# Substitutions in a minibinder against a DUF971 protein

The target is a DUF971 domain-containing protein from Paraburkholderia, possibly a single domain of it.

Target sequence: MNTPLEVRNAPDALSLVWPSGETQRFAHADLRRACPCAACRSARLGGNTLEIAEAIRVREIAPMGYGVQLVFSDGHDRGIFPWRWFEQFDARR

Starting binder: RESLRRRIRRIFRRIFRRYLGRRREARRDFESFMDSTSRRFLRRIRSGSLSDDDVEEIAEDFITFIRFEFSLPERELLRILRDLRRLLRRL

Here is the predicted structure of the unmutated complex.
């Protein structure tokens, strides 16, 4: 598993820089909508649209060895995004 | 009395060995997952027991890790989840 060299939280986006030199950029609202926690995954699979404010922000970034916990400005703190999630996100697009 | 942290970690290792033991390349990531997840839940759990909500959250974190770390069929993920829930509820 690759771990990013840098995770940068800007006002409008989260950016990751990988050892390959590749960079990824994610709008904060896109991360909140795509949160892989069970509740968010279940809501998406059930066809429920989460009401996410466009002004939502990643408030905290808590790196873990296997990924990163993102705490959002709406209080959502269950979002643990494995580094594999970021790698696979581009492949799924 | 064995700490809740150690009991949760032992369950995680048992599940990993049973379903993922042939995937040695992921072992360091698994140890990191166990360390991070155990510490996260201990901050929130002051009693010596897990609520049903605690069990679900712990199992969810494990499955989220496994889902993106390994290419397992959904049937196998569900089997792991069922086994993990069963073991955690005995704590």
């Amino acid at each position: 598993m690759n771990t990013p060299l840098e995770v940068r939280n800007a006002p409008d986006a989260l950016s990751l820089v990988w050892p390959s030199g590749e960079t990824q950029r994610f709008a904060h609202a896109d991360l909140r909508r795509a949160c892989p926690c069970a509740a968010c995954r279940s809501a998406r699979l059930g066809g429920n649209t989460l009401e996410i404010a466009e002004a939502i922000r990643v408030r905290e970034i808590a790196p873990m060895g296997y990924g990163v916990q993102l705490v959002f400005s709406d209080g959502h703190d269950r979002g643990i995004f494995p580094w594999r999630w970021f790698e696979q996100f581009d492949a799924r697009r | 009395r064995e700490s809740l942290r150690r009991r949760i970690r032992r369950i995680f290792r048992r599940i990993f060995r049973r379903y993922l033991g042939r995937r040695r390349e992921a072992r360091r990531d698994f140890e990191s997952f166990m360390d991070s997840t155990s510490r996260r839940f201990l901050r929130r759990i002051r009693s010596g027991s897990l609520s049903d909500d605690d069990v679900e959250e712990i199992a969810e974190d494990f499955i989220t890790f496994i889902r993106f770390e390994f290419s397992l069929p959904e049937r196998e993920l569900l089997r792991i989840l069922r086994d993990l829930r069963r073991l955690l509820r005995r704590l």

All structures and effects described here were predicted, not measured, and real binding may differ.

## Binder helices 2 and 3

The first mutant combined Glu57Lys and Glu60Asn on helix 3. The starting binder, our initial baseline, could not be placed reliably on the target, so neither glutamate had a known partner. The modelled interaction got weaker. With the mutant also unplaced, contacts could not say why.

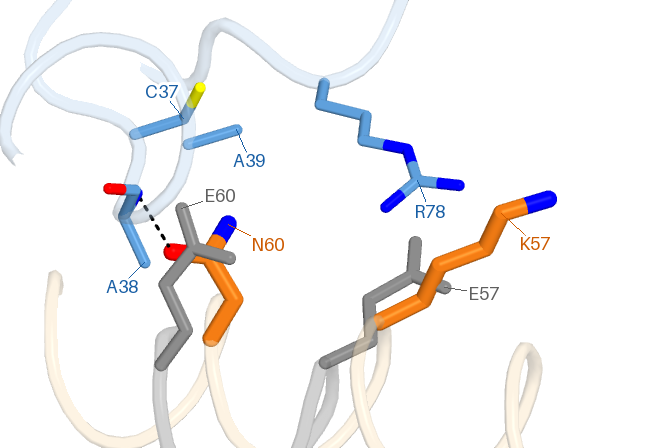
Glu60Asn and Glu57Lys near target Cys37, Ala38, Ala39 and Arg78, with old side chains gray, new ones orange and target residues blue. These views use one predicted model apiece and draw its polar contacts as dashes; the text follows the consensus of the predictions, so the two can differ.

Phe33Tyr added a hydroxyl to a ring on helix 2 whose contacts were likewise unknown. This weakened the predicted interaction, and the binder's position stayed uncertain.

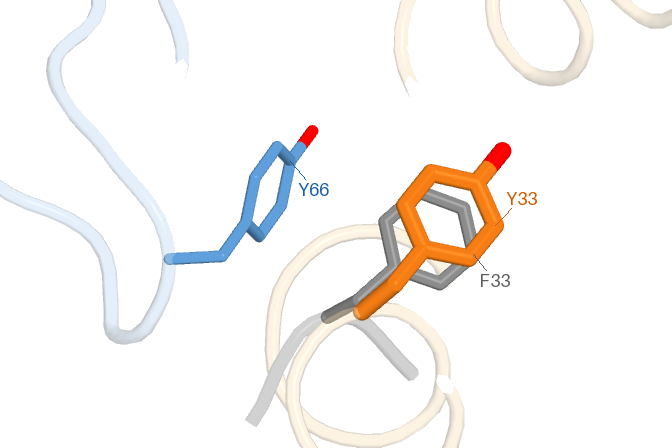
Phe33Tyr beside target Tyr66.

Next came Ser32Arg and Ser36Ala on helix 2, with Glu60Leu and Phe68Leu on helix 3, all at sites without established partners. The computed interaction was weaker. No dependable arrangement emerged, and the substitutions could not be judged separately.

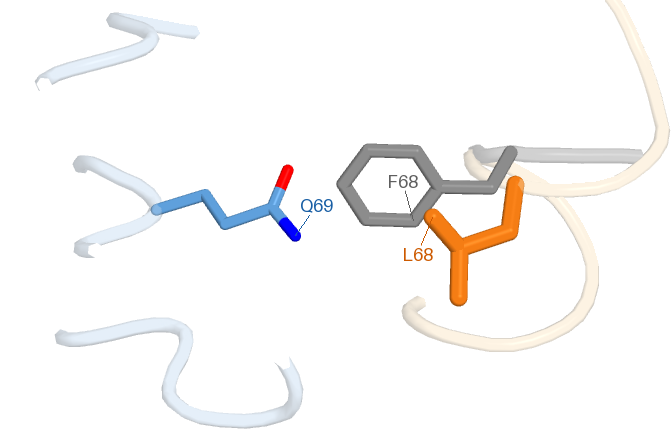
Phe68Leu near target Gln69, with the old binder laid onto the new pose.

Phe65Leu exchanged a helix 3 ring, of unknown role, for a smaller aliphatic group. The modelled interaction weakened, again without a trustworthy complex to explain it.

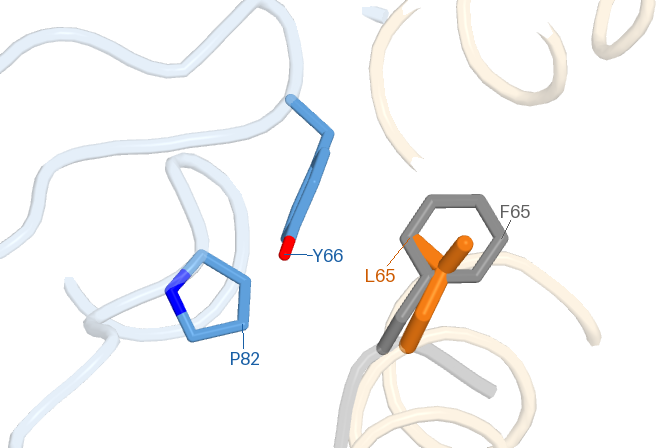
Phe65Leu with target Tyr66 and Pro82.

Glu60Trp and Glu69Lys replaced two helix 3 acids that had no assigned contacts. The pair gave a weaker predicted interaction and left the docking unresolved.

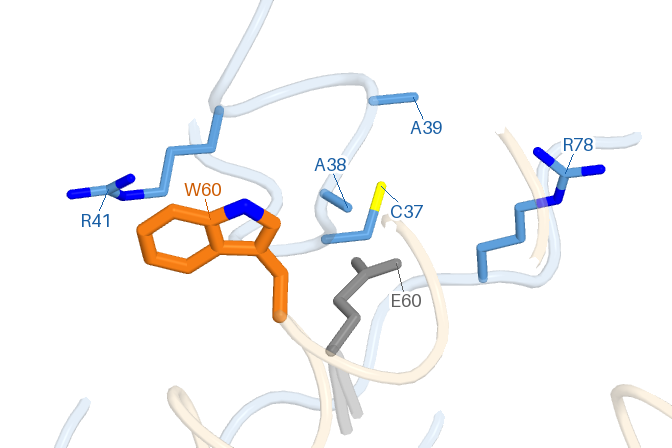
Glu60Trp near target Cys37, Ala38, Arg41 and Arg78.

Arg40Phe put an aromatic ring on helix 2 in place of a charge with no known partner. The computed interaction came out weaker, and the binder still had no settled position.

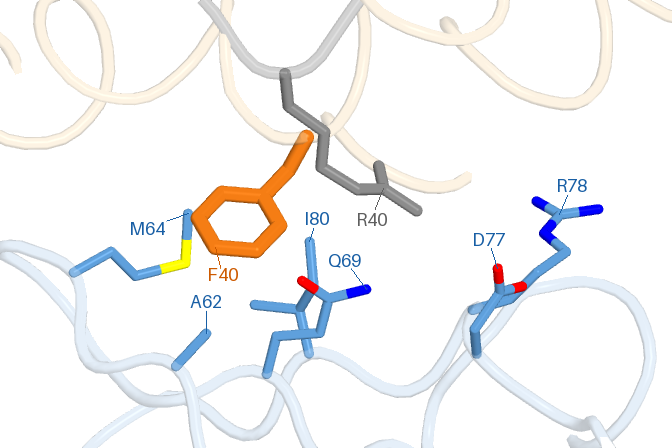
Arg40Phe among target Met64, Arg78 and Ile80.

Ser36Ala was then paired with Phe68Tyr, neither old residue having defined contacts. The modelled interaction got stronger, and this mutant became the baseline. The complex was now well defined. Ala36 lay against target Met64 and Tyr66, while Tyr68 rested on target Pro36, Pro82 and Trp85 and made a backbone hydrogen bond to target Gln88. Alanine favors helices and suits a close nonpolar contact, and prolines and tryptophan make a good seat for a ring. Either substitution, or both, could have been responsible.

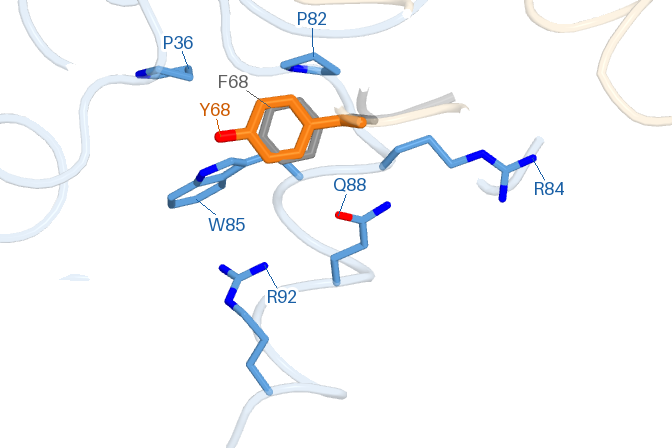
Phe68Tyr with target Pro36, Pro82, Trp85 and Gln88.

## Contacts with target Met1, Ala38 and the Tyr66 loop

Asp29Asn, Arg40Lys, Glu60Asp and Leu81Met were made together. Asp29 had touched target Met1 and formed a salt bridge with target Arg84. Arg40 had leaned on target Ile80, close to the like charge of target Arg78. Glu60 had paired with that arginine and contacted target Ala38, hydrogen bonding to its backbone. Leu81, on helix 4, had no consistent partner.

The predicted interaction strengthened, and all four were carried forward. Asn29 kept only Met1, Lys40 grazed target Met64 and Ile80, and Asp60 retained the Ala38 packing and Arg78 salt bridge. Met81 made no lasting contact, while binder Thr64 gained one with target Pro36. Less repulsion between position 40 and Arg78 may have helped, though no substitution was isolated.

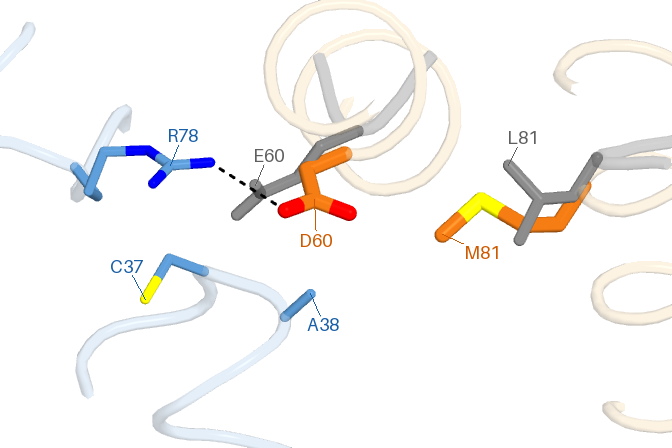
Glu60Asp and Leu81Met, with target Cys37, Ala38 and Arg78.

Ser32Ile removed a helix 2 serine that had been hydrogen bonded to the backbone of target Tyr66. The result was a stronger modelled interaction and a new baseline. Ile32 settled against target Gly65 and Tyr66. Glycine leaves the loop's backbone exposed, and covering it and the neighboring tyrosine with a branched hydrocarbon was probably worth more than the lost bond.

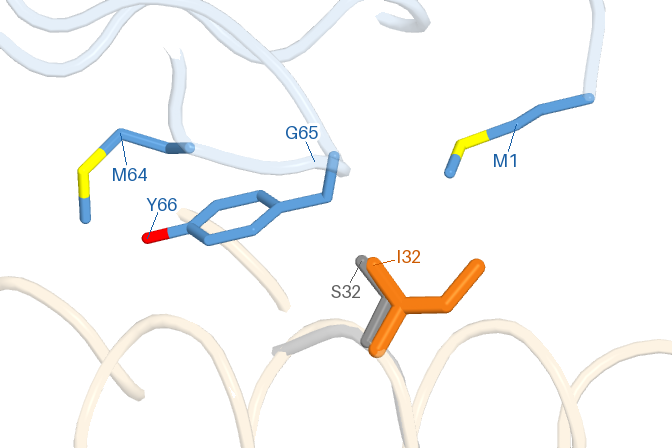
Ser32Ile against target Met64, Gly65 and Tyr66.

## Binder position 69 and target Arg84

Glu69Thr changed a helix 3 residue that lay along target Arg84 and formed a salt bridge with it. The computed interaction became weaker. Thr69 only brushed target Met1 and Arg84, presumably lacking both the charge and the length to engage the arginine.

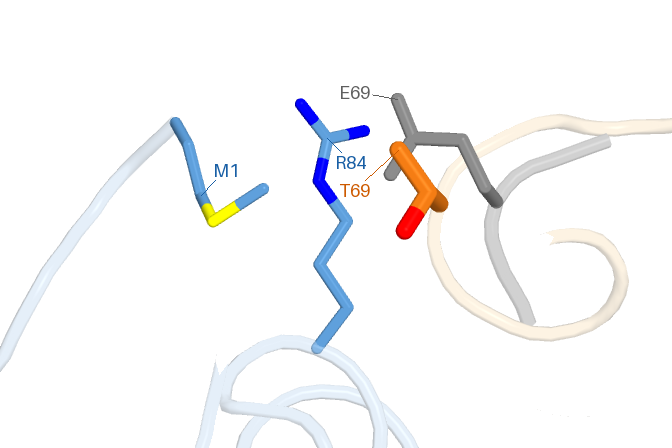
Glu69Thr with target Met1 and Arg84.

Glu69Asp kept the charge of that Arg84 partner but shortened it by one methylene. Here too the predicted interaction weakened. Asp69 still touched the arginine, but the salt bridge was gone. Together these mutants suggested that the site needs an acid with glutamate's reach.

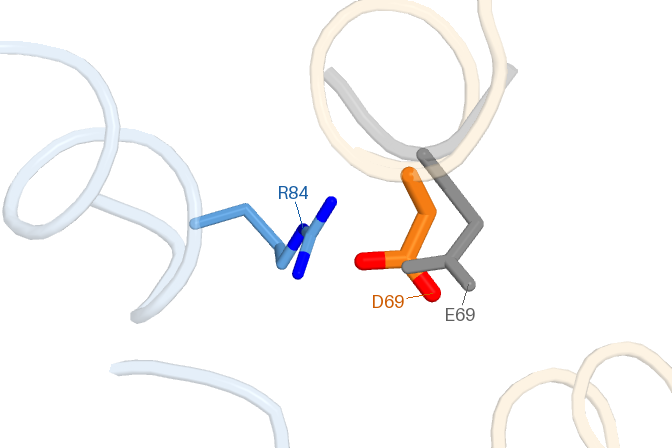
Glu69Asp beside target Arg84.

## Across the helical face

Another mutant carried Ile32Thr, Glu57Val, Asp60Asn and Tyr68Leu. In the baseline, Ile32 covered target Gly65 and Tyr66, Glu57 lay against target Arg78 in a salt bridge, and Asp60 touched target Ala38 and hydrogen bonded to its backbone. Tyr68 occupied the target's Pro36, Pro82 and Trp85 patch, with its backbone bond to Gln88.

The modelled interaction was much weaker. Thr32 kept the same neighbors, and Val57 touched Arg78 without pairing with it. Asn60 contacted target Cys37 and hydrogen bonded to the Ala38 and Arg78 backbones. Leu68 lost Pro36 and Gln88. Fewer acids near Arg78 and the missing ring were both plausible causes.

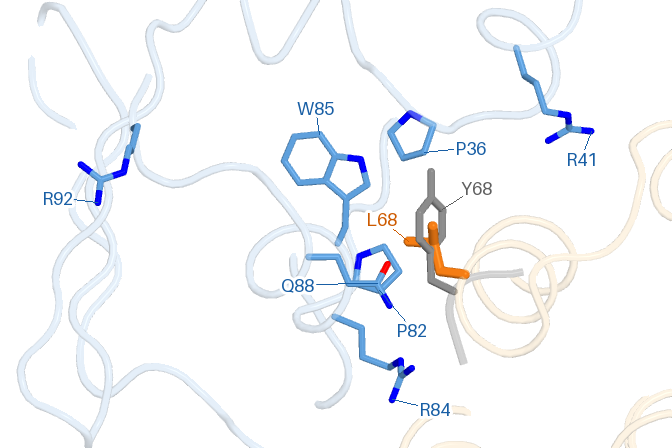
Tyr68Leu with target Pro36, Pro82, Trp85 and Gln88.

Ser38Val altered a helix 2 position with no persistent target contact. The predicted interaction was essentially unchanged, and the baseline stood. Valine found no partner either, as expected outside the interface.

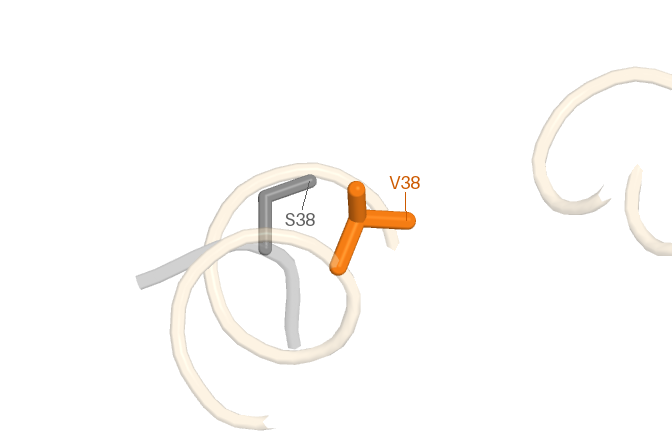
Ser38Val, with no target residue close enough to draw.

Phe33Lys, Lys40Arg, Glu57Phe and Tyr68Leu came next. Phe33 had rested on target Tyr66 and Lys40 on target Met64, while Glu57 held target Arg78 and Tyr68 covered the target's proline and tryptophan patch. The computed interaction weakened sharply, and the binder could no longer be placed with confidence. Losing aromatic packing on both helices along with a salt bridge may have been too much at once.

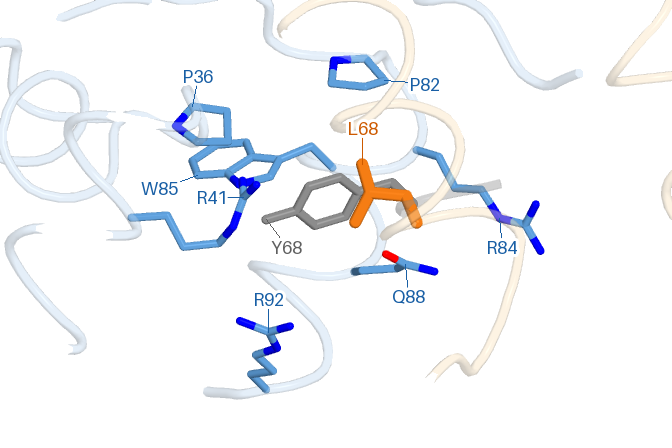
Tyr68Leu near target Pro36, Pro82 and Trp85.

Asp60Tyr, on its own, replaced the small acid that sat against target Ala38 and hydrogen bonded to its backbone. A far weaker modelled interaction followed. Tyr60 still touched Ala38 but made no hydrogen bond. Binder Glu57 also stopped packing against target Arg78, and binder Thr64 against target Pro36, suggesting that the bulky ring pushed this stretch of helix 3 away.

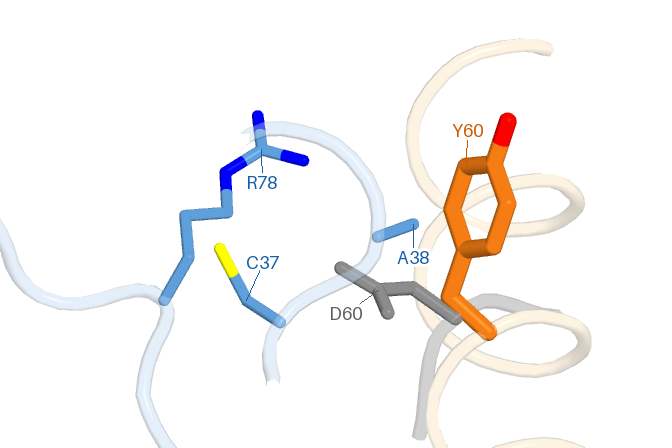
Asp60Tyr with target Cys37, Ala38 and Arg78.

Ile32Trp, Phe33Val, Glu69Leu and Glu74Ser spanned three helices. Ile32 and Phe33 had shared the target's Tyr66 loop, Glu69 had paired with target Arg84, and Glu74, on helix 4, with target Arg41. The predicted interaction became much weaker, and no reliable complex remained. Removing both acids while reshaping the hydrophobic contact could account for this, but the shares were unknown.

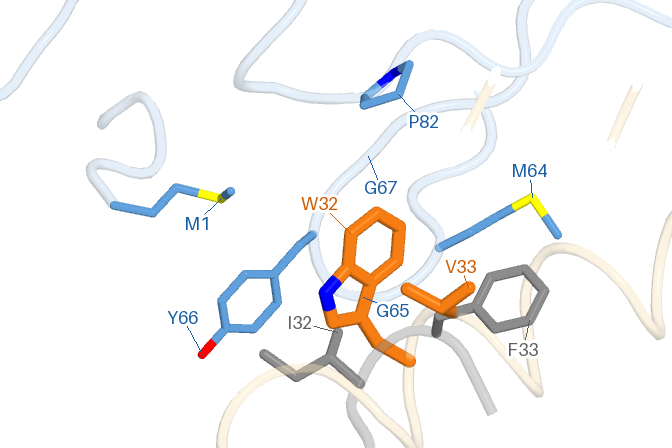
Ile32Trp and Phe33Val beside target Met64, Gly65 and Tyr66.

## The target's arginines

Asn29Glu and Glu57Asp changed the binder residues touching target Met1 and salt bridged to target Arg78, respectively. The modelled interaction stayed about as strong, so the baseline was retained. Glu29 added a hydrogen bond to the Met1 backbone and a salt bridge to target Arg84. Asp57 kept its Arg78 contacts and added a backbone hydrogen bond, and binder Asp61 also paired with Arg78. However, binder Lys40 came near that arginine's like charge, and binder Ala36 lost target Tyr66. Gains and losses may have cancelled.

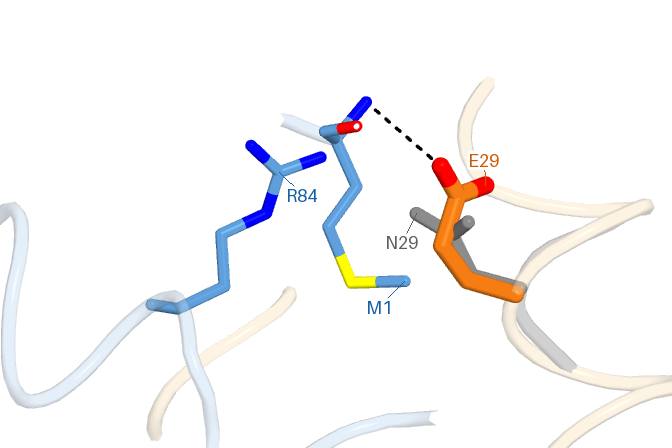
Asn29Glu with target Met1 and Arg84.

Asn29Asp, Phe65Tyr, Arg67Phe and Glu69Lys formed another mutant. Asn29 had touched target Met1, Phe65 target Tyr66, and Arg67 target Arg41 despite their like charges, while Glu69 had bridged to target Arg84. The computed interaction got weaker. The first three positions kept their partners, but Lys69 made only a glancing contact with Arg84. Binder Tyr68 gained a backbone hydrogen bond to Arg84, and binder Glu74 reached target Leu45. Given the single substitutions at 69, the lost salt bridge was the likeliest cause.

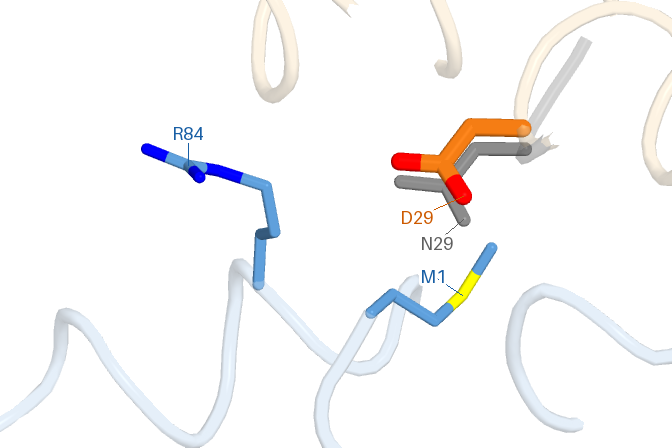
Asn29Asp with target Met1 and Arg84.

Lys40Glu, Glu57Thr, Arg67Asp and Glu69Arg rearranged the charges at binder positions facing target Met64, Arg78, Arg41 and Arg84, respectively. The predicted interaction was far weaker, and the binder's placement became uncertain. An acid near Arg41 looked complementary, but the mutant also removed the acids paired with Arg78 and Arg84 and introduced a like charge at the latter, which probably outweighed any benefit.

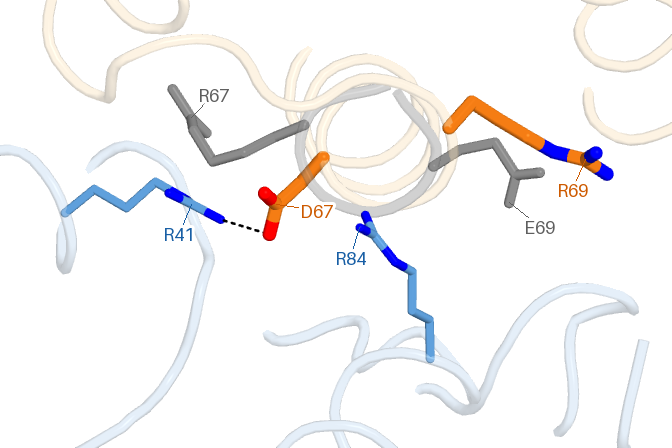
Arg67Asp and Glu69Arg with target Arg41 and Arg84.

## What the target wants

The best design was the baseline established by Ser32Ile, which also carried Asp29Asn, Ser36Ala, Arg40Lys, Glu60Asp, Phe68Tyr and Leu81Met. Its modelled interaction was far stronger than the starting binder's, and its interface was confidently predicted.

Final binder: RESLRRRIRRIFRRIFRRYLGRRREARRNFEIFMDATSRKFLRRIRSGSLSDDDVEEIADDFITFIRYEFSLPERELLRIMRDLRRLLRRL

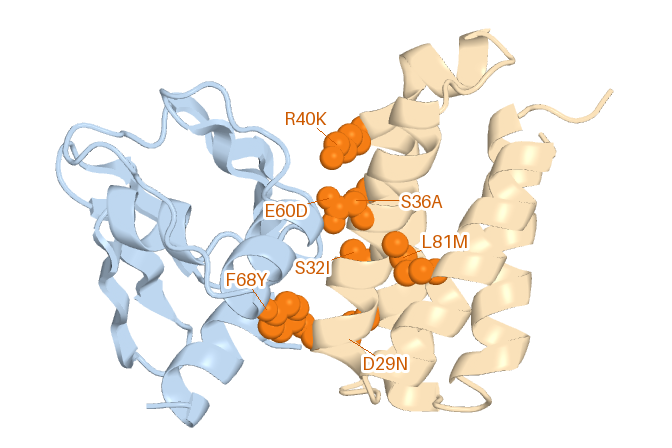
The final complex, with the target pale blue, the binder pale orange and side chains that differ from the start as orange spheres.

The predictions favor a binder that covers two largely nonpolar patches. The target's Met64, Gly65 and Tyr66 loop took a branched hydrophobe at binder position 32, a small residue at 36 and phenylalanines at 33 and 65. The target's Pro36, Pro82 and Trp85 patch took tyrosine at 68, with binder Thr64 against the prolines. The evidence was direct for Ile32, whereas Ala36 and Tyr68 only helped as a pair.

Around these patches, the predictions favor acids facing the target's arginines: binder Glu69 for Arg84 most clearly, then an acid at 57 for Arg78 and Glu74 for Arg41. Position 60 suited a compact side chain, here aspartate, able to hydrogen bond to the backbone of target Ala38.

The changes to avoid, on these predictions, are a bulky ring at 60 and a shorter, neutral or positive residue at 69. Leucine at 68 appeared only in weakened mutants, although never alone. Extra salt bridges did not guarantee a stronger modelled interaction, and valine at 38, away from the target, made no appreciable difference.